Designing a nanobody against an Arc-like domain protein

The target is an Arc-like DNA binding domain-containing protein from Chloroflexota, and the sequence may cover just one domain.

Target sequence: MALQTVTLRLPDLIYRQIERSARRMRRSVEDELVVVVSSALPTLEDLPADIVDDLAQLAYLTDAELWQAARSALSRRDSERMQALLLKRQCEELSTAEEREAKRLAYRSDRTMLVRAQAAVLLKDRGHDISSLRPTLAAA

The binder is a 114-residue nanobody, starting from: QVQLQESGGGLVQAGGSLRLSCAASGSISNSDHVGWYRQAPGKQREFVAISWFRISDYAGSVKGRFTISRDNAKNTVYLQMNSLEPEDTAVYYCNVEDESGDYWGQGTQVTVSA

Computed backbone of the complex, before any changes:
Amino acid sequence: MALQTVTLRLPDLIYRQIERSARRMRRSVEDELVVVVSSALPTLEDLPADIVDDLAQLAYLTDAELWQAARSALSRRDSERMQALLLKRQCEELSTAEEREAKRLAYRSDRTMLVRAQAAVLLKDRGHDISSLRPTLAAA
Amino acid sequence: QVQLQESGGGLVQAGGSLRLSCAASGSISNSDHVGWYRQAPGKQREFVAISWFRISDYAGSVKGRFTISRDNAKNTVYLQMNSLEPEDTAVYYCNVEDESGDYWGQGTQVTVSA
Repeated sequence: MALQTVTLRLPDLIYRQIERSARRMRRSVEDELVVVVSSALPTLEDLPADIVDDLAQLAYLTDAELWQAARSALSRRDSERMQALLLKRQCEELSTAEEREAKRLAYRSDRTMLVRAQAAVLLKDRGHDISSLRPTLAAA
Repeated sequence: QVQLQESGGGLVQAGGSLRLSCAASGSISNSDHVGWYRQAPGKQREFVAISWFRISDYAGSVKGRFTISRDNAKNTVYLQMNSLEPEDTAVYYCNVEDESGDYWGQGTQVTVSA
């Protein structure tokens, strides 16, 4: 098994979000970064502190709830609307309101991927076999 | 088919508070996306709040003032609205999306007087 070493320069806001999450999850910043990167690449965006706090709340879910979270997806309405906006952008300019909507939907998609990833990590930490989970985080 | 019914709307003075409730005819689970939207006269319906798996997201105009919550045992979604402003005047719609569909309530009127 080969490990690769990478040196990163993170925006201060992103670093602080990861540091806060690492503290809540009682692991190093480096370990938390690996978790976030493994589950959310390449969709890391500025994460407000409240998103980090919300993800930490997943630790209080039961195993059954974590399995639901690990398999969760962007809502059907949001997914269809996001696809429609992306297709429109390929052919037309989006309005200012549509651009804001697309950014909000992308943000929501990123949060959904973070929820799946964090739930999977928690299940693995609790001793579950997570091999049945599909790598849906790569399909964003 | 899930039916949703909002309640708790009304007339309130600016700076006041209201708590909206949305009763669902079927089960609500943590995986369901529950939310609130609003529509002022002559405007398009706009996002207010959404929640799933204890995660919340809010429109910028209401963040810090509004709180979405749910009680899955009672199949009810709530919106606590504090520090209300006249610009919050609208019909508020409850929304639930589960694996089988996307469901909307009929709306409840909120009017905030200066």

Residues are numbered sequentially along each chain, with no antibody scheme. The site spans the target's helical stretches from D54 to A69 and R104 to V115, together with S72 to D78. All structures and outcomes here are computed predictions, not measurements. Each trial mutates the template, meaning the best binder so far, and is compared with it.

1. What happens with D to Y at position 57, where the CDR2 aspartate rests against the target's Y107? Predicted affinity falls sharply, and the mutation is dropped. The model finds no reliable pose. With target arginines nearby, losing the negative charge may be costly.

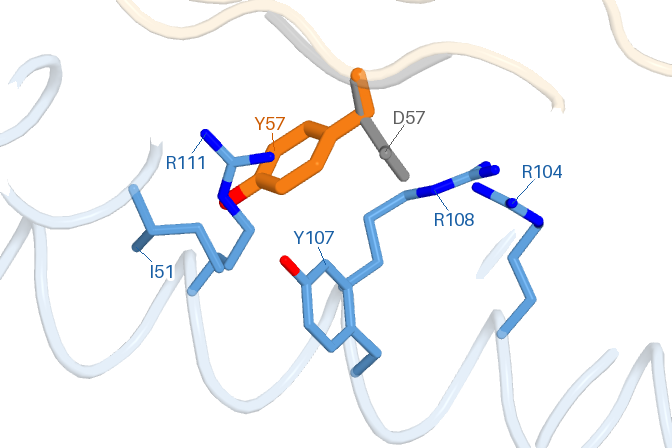
D to Y at binder position 57, overlaid on the template's pose near target Y107, R108 and R111, with the old side chain gray, the new one orange and target residues blue. Throughout, dashed lines are the polar contacts of just the one model drawn; the text follows the consensus of the predictions, so the two can differ.

2. How does E to W at position 97 fare, given that this CDR3 glutamate hydrogen-bonds to target S75 and the backbone of R76 and R77, and forms a salt bridge with R77? Computed binding goes far down, and the template stays. No dependable complex emerges, probably because a bulky, neutral ring cannot replace that polar network.

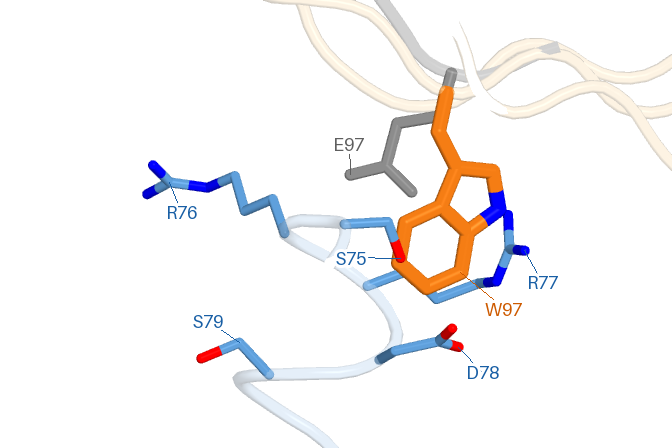
E to W at position 97, overlaid on the template's pose beside target S75, R76 and R77.

3. In CDR2, F53 lies against target Q68, A69 and S72, so what follows from F to G at position 53? The variant is much less likely to bind, by the model, and is set aside. Its placement is uncertain. Glycine removes the packing surface and may also loosen the loop.

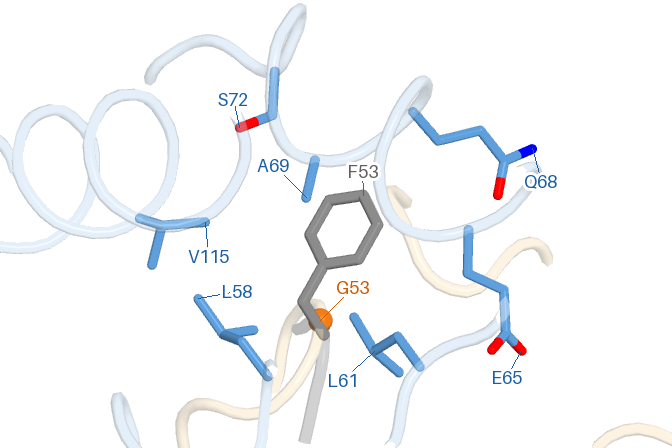
F to G at position 53, overlaid on the template's pose near target Q68, A69 and S72.

4. What about S to P at position 31, a CDR1 serine with no consistent target contact? Predicted binding is improved, and this becomes the template. P31 packs against target Q68. The binder's H33 gains hydrogen bonds to the backbone of A73 and S75, and its F53 trades S72 for L61, while hydrogen bonds from its N30 to E65 and its E97 to S75 disappear. Proline may help by stiffening CDR1 as well as by adding contact.

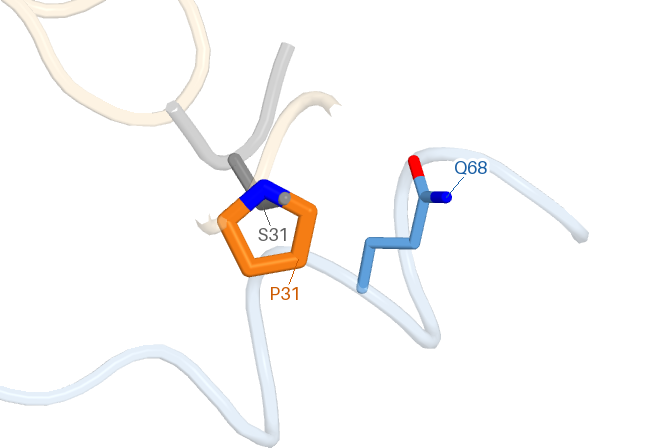
S to P at position 31, with target Q68.

5. The binder's D57 now forms salt bridges with target R108 and R111, so what does D to W at position 57 do? Predicted affinity drops steeply, leaving the template in place. The model cannot settle on a pose, plausibly because tryptophan crowds the arginines without balancing their charge.

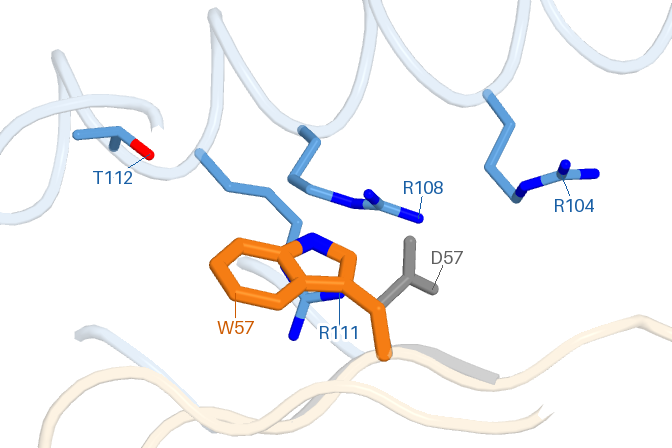
D to W at position 57, overlaid on the template's pose near target R108 and R111.

6. How does D to Y at position 57 fare on this template, where the aspartate pairs with both arginines? Predicted binding is greatly reduced, and D57 stays. Again there is no trustworthy pose, which suggests that a hydroxyl is a poor substitute for the carboxylate.

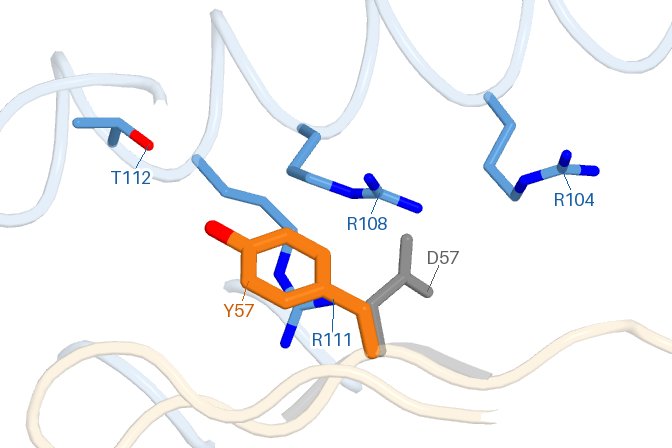
D to Y at position 57, overlaid on the template's pose near target R108 and R111.

7. What comes of E to D at position 97, where glutamate touches target S75 and R76 and hydrogen-bonds to the backbone of R76 and R77? Computed binding goes down heavily, so E97 is retained. No convincing complex forms. The charge is the same, so a side chain one carbon shorter probably fails to reach the backbone.

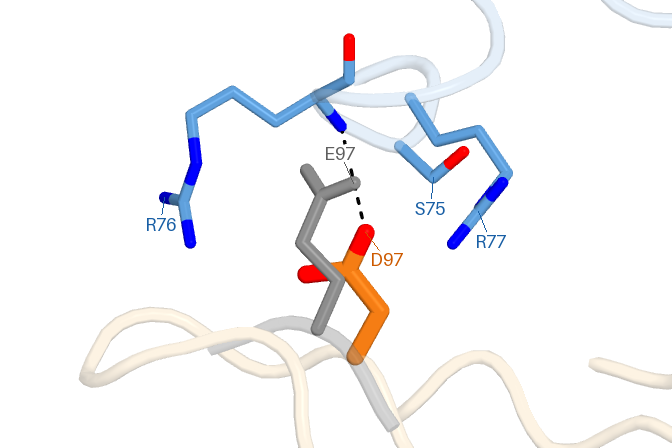
E to D at position 97, with target S75, R76 and R77.

8. What if F to Y at position 53 accompanies D to F at position 57, when F53 contacts target L61, E65, Q68 and A69, and D57 pairs with R108 and R111? The model rates the pair far less likely to bind, and neither is kept. The pose is unresolved. Earlier results suggest that losing D57 could suffice, so the tyrosine cannot be judged separately.

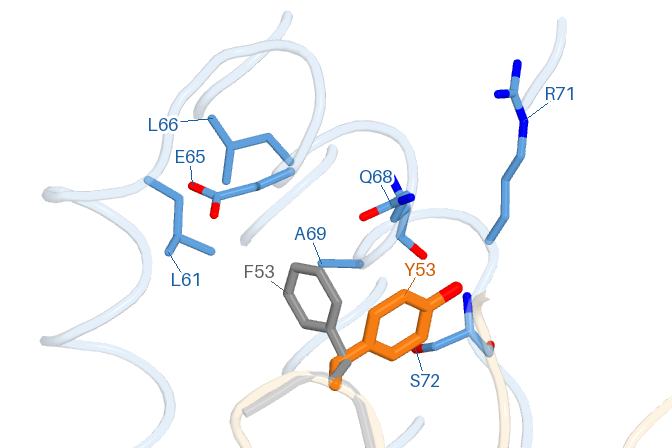
F to Y at position 53, overlaid on the template's pose near target L61, E65, Q68 and A69.

9. What results from F to L at position 53 with G to Y at position 101, replacing that same phenylalanine and a CDR3 glycine that has no lasting contact? Predicted affinity rises, and both mutations enter the template. L53 touches just Q68 and A69 of the target. The backbones of the binder's Y101 and E99 now hydrogen-bond to R76, while its H33 loses the bond to S75's backbone. CDR3 may be better arranged around R76, but neither mutation can take the credit alone.

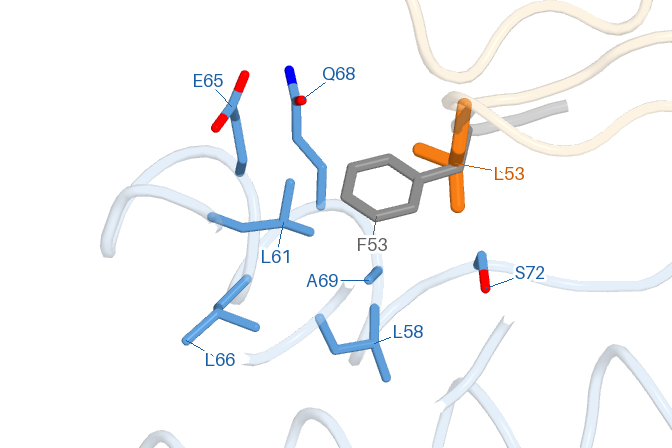
F to L at position 53, with target L61, E65, Q68 and A69.

10. What is the effect of D to E at position 57, at the salt bridges to target R108 and R111? Predicted binding is strongly reduced, and the template stands. The model offers no secure placement. Since glutamate keeps the charge, aspartate's shorter length seems to matter too.

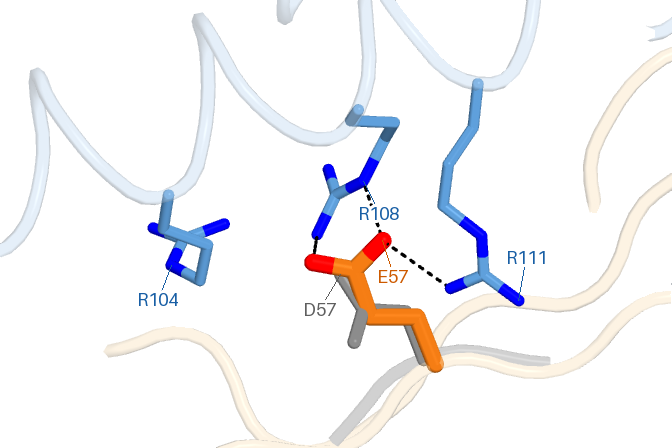
D to E at position 57, with target R104, R108 and R111.

11. How do H to L at position 33 and S to L at position 56 fare together, where CDR1's H33 leans on target S75 and the backbone of CDR2's S56 hydrogen-bonds to R111? Computed binding goes down a long way, and both are discarded. No reliable pose remains. Either leucine might disturb its polar surroundings, and this trial cannot say which.

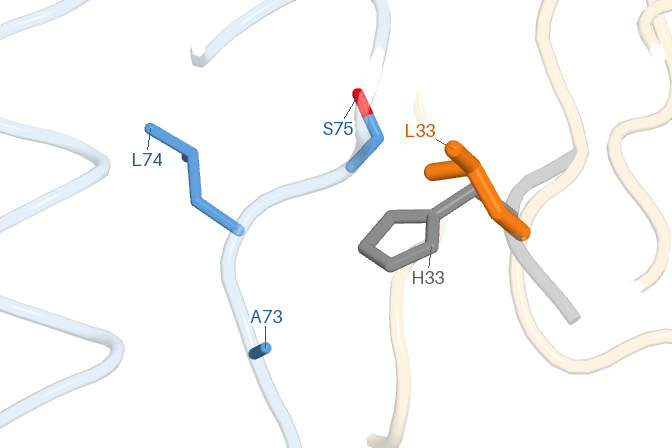
H to L at position 33, overlaid on the template's pose near target A73, L74 and S75.

12. The binder's R54, in CDR2, touches target L61 and forms a salt bridge with E65, so what does R to F at position 54 bring? The variant is more likely to bind, by the model, and becomes the template. The ring packs against the target's D54, Q57, L58 and L61. The binder's I55 gains contact with R111, although its D57 loses that salt bridge. Covering the two leucines apparently outweighs the lost charge pairs.

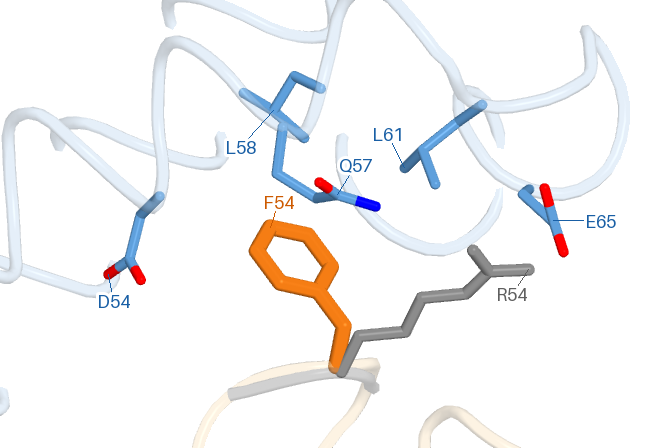
R to F at position 54, with target D54, Q57, L58, L61 and E65.

13. What follows from N to I at position 30 plus L to Y at position 53, where CDR1's N30 grazes target E65 and Q68, and L53 sits against Q68 and A69? Predicted affinity falls markedly, and neither carries forward. I30 has no regular contact, and Y53 shifts to target S72 and A73. The binder's W52 and N95 gain hydrogen bonds to T112 and R77, but its P31, Y101 and W104 lose their contacts with Q68, R76 and R77, respectively. Tyrosine may push the binder out of position, though the two effects are not separated.

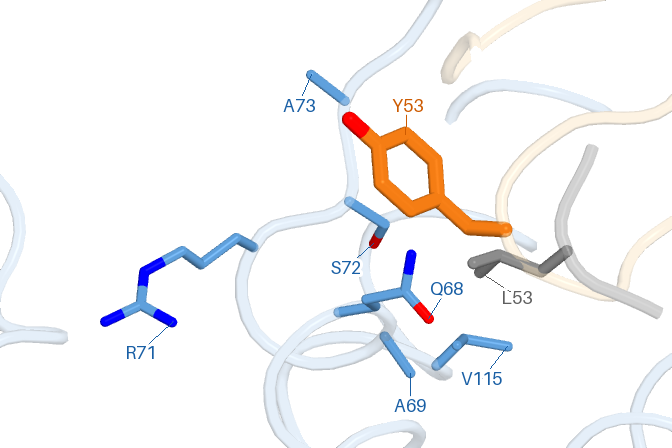
L to Y at position 53, with target Q68, A69, S72 and A73.

14. What about H to D at position 33, where histidine packs against target S75 and hydrogen-bonds to A73's backbone? Predicted binding is much reduced, so H33 remains. The complex cannot be placed with confidence. Like the leucine tried earlier, aspartate lacks a side-chain hydrogen-bond donor and a ring, and either absence may matter.

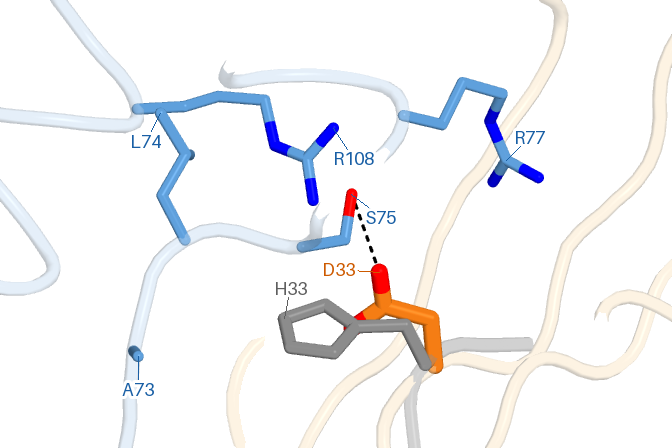
H to D at position 33, with target A73, L74 and S75.

15. How does D to T at position 98 fare, at a CDR3 residue whose backbone hydrogen-bonds to target R76? Predicted binding is essentially unchanged, and the template keeps D98. Threonine makes the same bond, which likely explains the tolerance. The binder's N95 gains a hydrogen bond and its E97 a salt bridge, both to R77, without evident benefit.

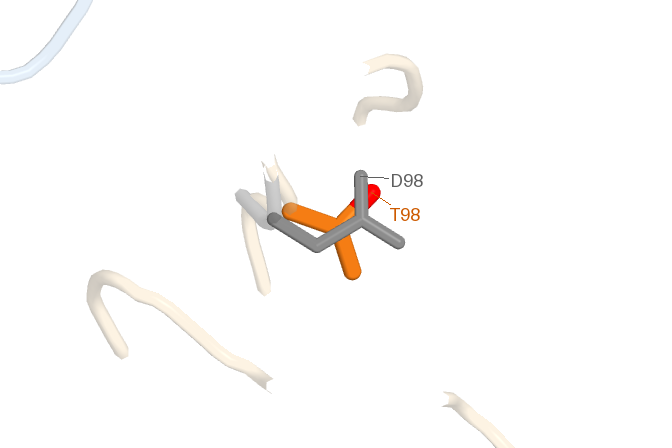
D to T at position 98, with no target residue close enough to be drawn.

16. What does N to D at position 95 do, where the CDR3 asparagine only brushes target R77? Computed binding holds about level, and the mutation is not adopted. D95 forms a salt bridge with R77, and the binder's D102 gains one with R76. These contacts alone do not explain why nothing improves.

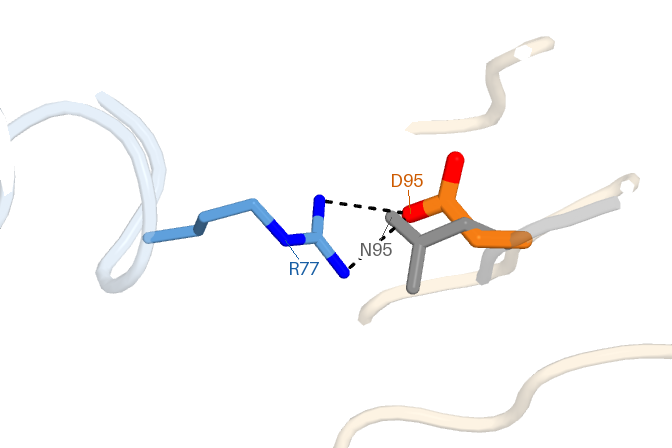
N to D at position 95, with target R77.

17. What happens with F to S at position 54, where the ring covers the target's D54, Q57, L58 and L61? Predicted affinity falls substantially, and F54 stays. Serine scarcely reaches target Q57, while the binder's L53 loses Q68 and its I55 loses R111. A large side chain here seems to support its neighbors' packing as well as its own.

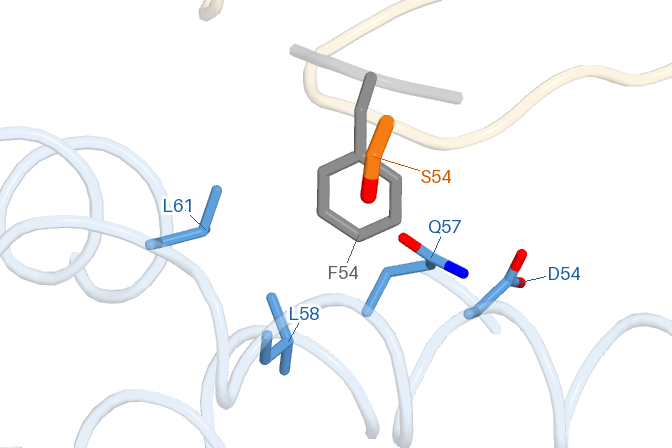
F to S at position 54, with target D54, Q57, L58 and L61.

The best design comes from trial 12 and carries four mutations: S to P at position 31, F to L at position 53, R to F at position 54 and G to Y at position 101. Its predicted binding is far better than the starting nanobody's, and its interface is modelled with confidence.

Final sequence: QVQLQESGGGLVQAGGSLRLSCAASGSISNPDHVGWYRQAPGKQREFVAISWLFISDYAGSVKGRFTISRDNAKNTVYLQMNSLEPEDTAVYYCNVEDESYDYWGQGTQVTVSA

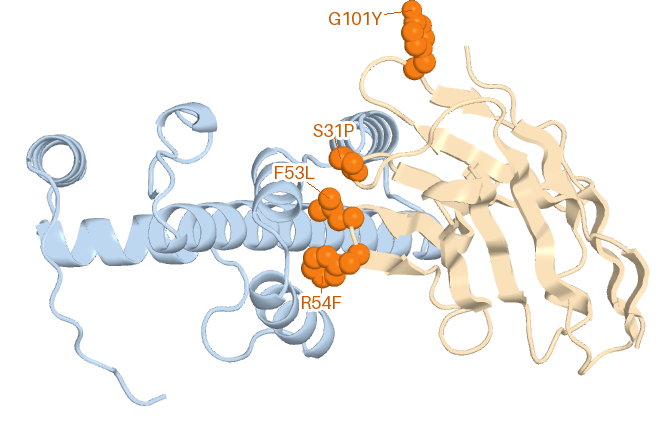
The whole final complex, with the target pale blue, the binder pale orange and side chains that differ from the start as orange spheres.

For this target, the predictions favor hydrophobic packing in CDR2 flanked by precisely sized polar residues. The binder does best with a large nonpolar ring at 54 over target L58 and L61, leucine or phenylalanine at 53 against Q68 and A69, and proline at 31 beside Q68. Its F47, I50, W52 and I55 pack along the target helix bearing R108, though they were never varied.

The favored polar residues on the binder are aspartate at 57 facing R108, glutamate at 97 reaching the backbone of R76 and R77, and histidine at 33 beside A73 and S75. Binder positions 98, 99 and 101 hold R76 through their backbones, and 98 tolerates threonine. The predictions argue against aromatics at 57, tryptophan at 97, swapping aspartate and glutamate at either position, aspartate at 33, glycine at 53 and serine at 54. Tyrosine at 53 is suspect but appears only in paired mutations, and an added salt bridge from 95 to target R77 brings no clear predicted gain.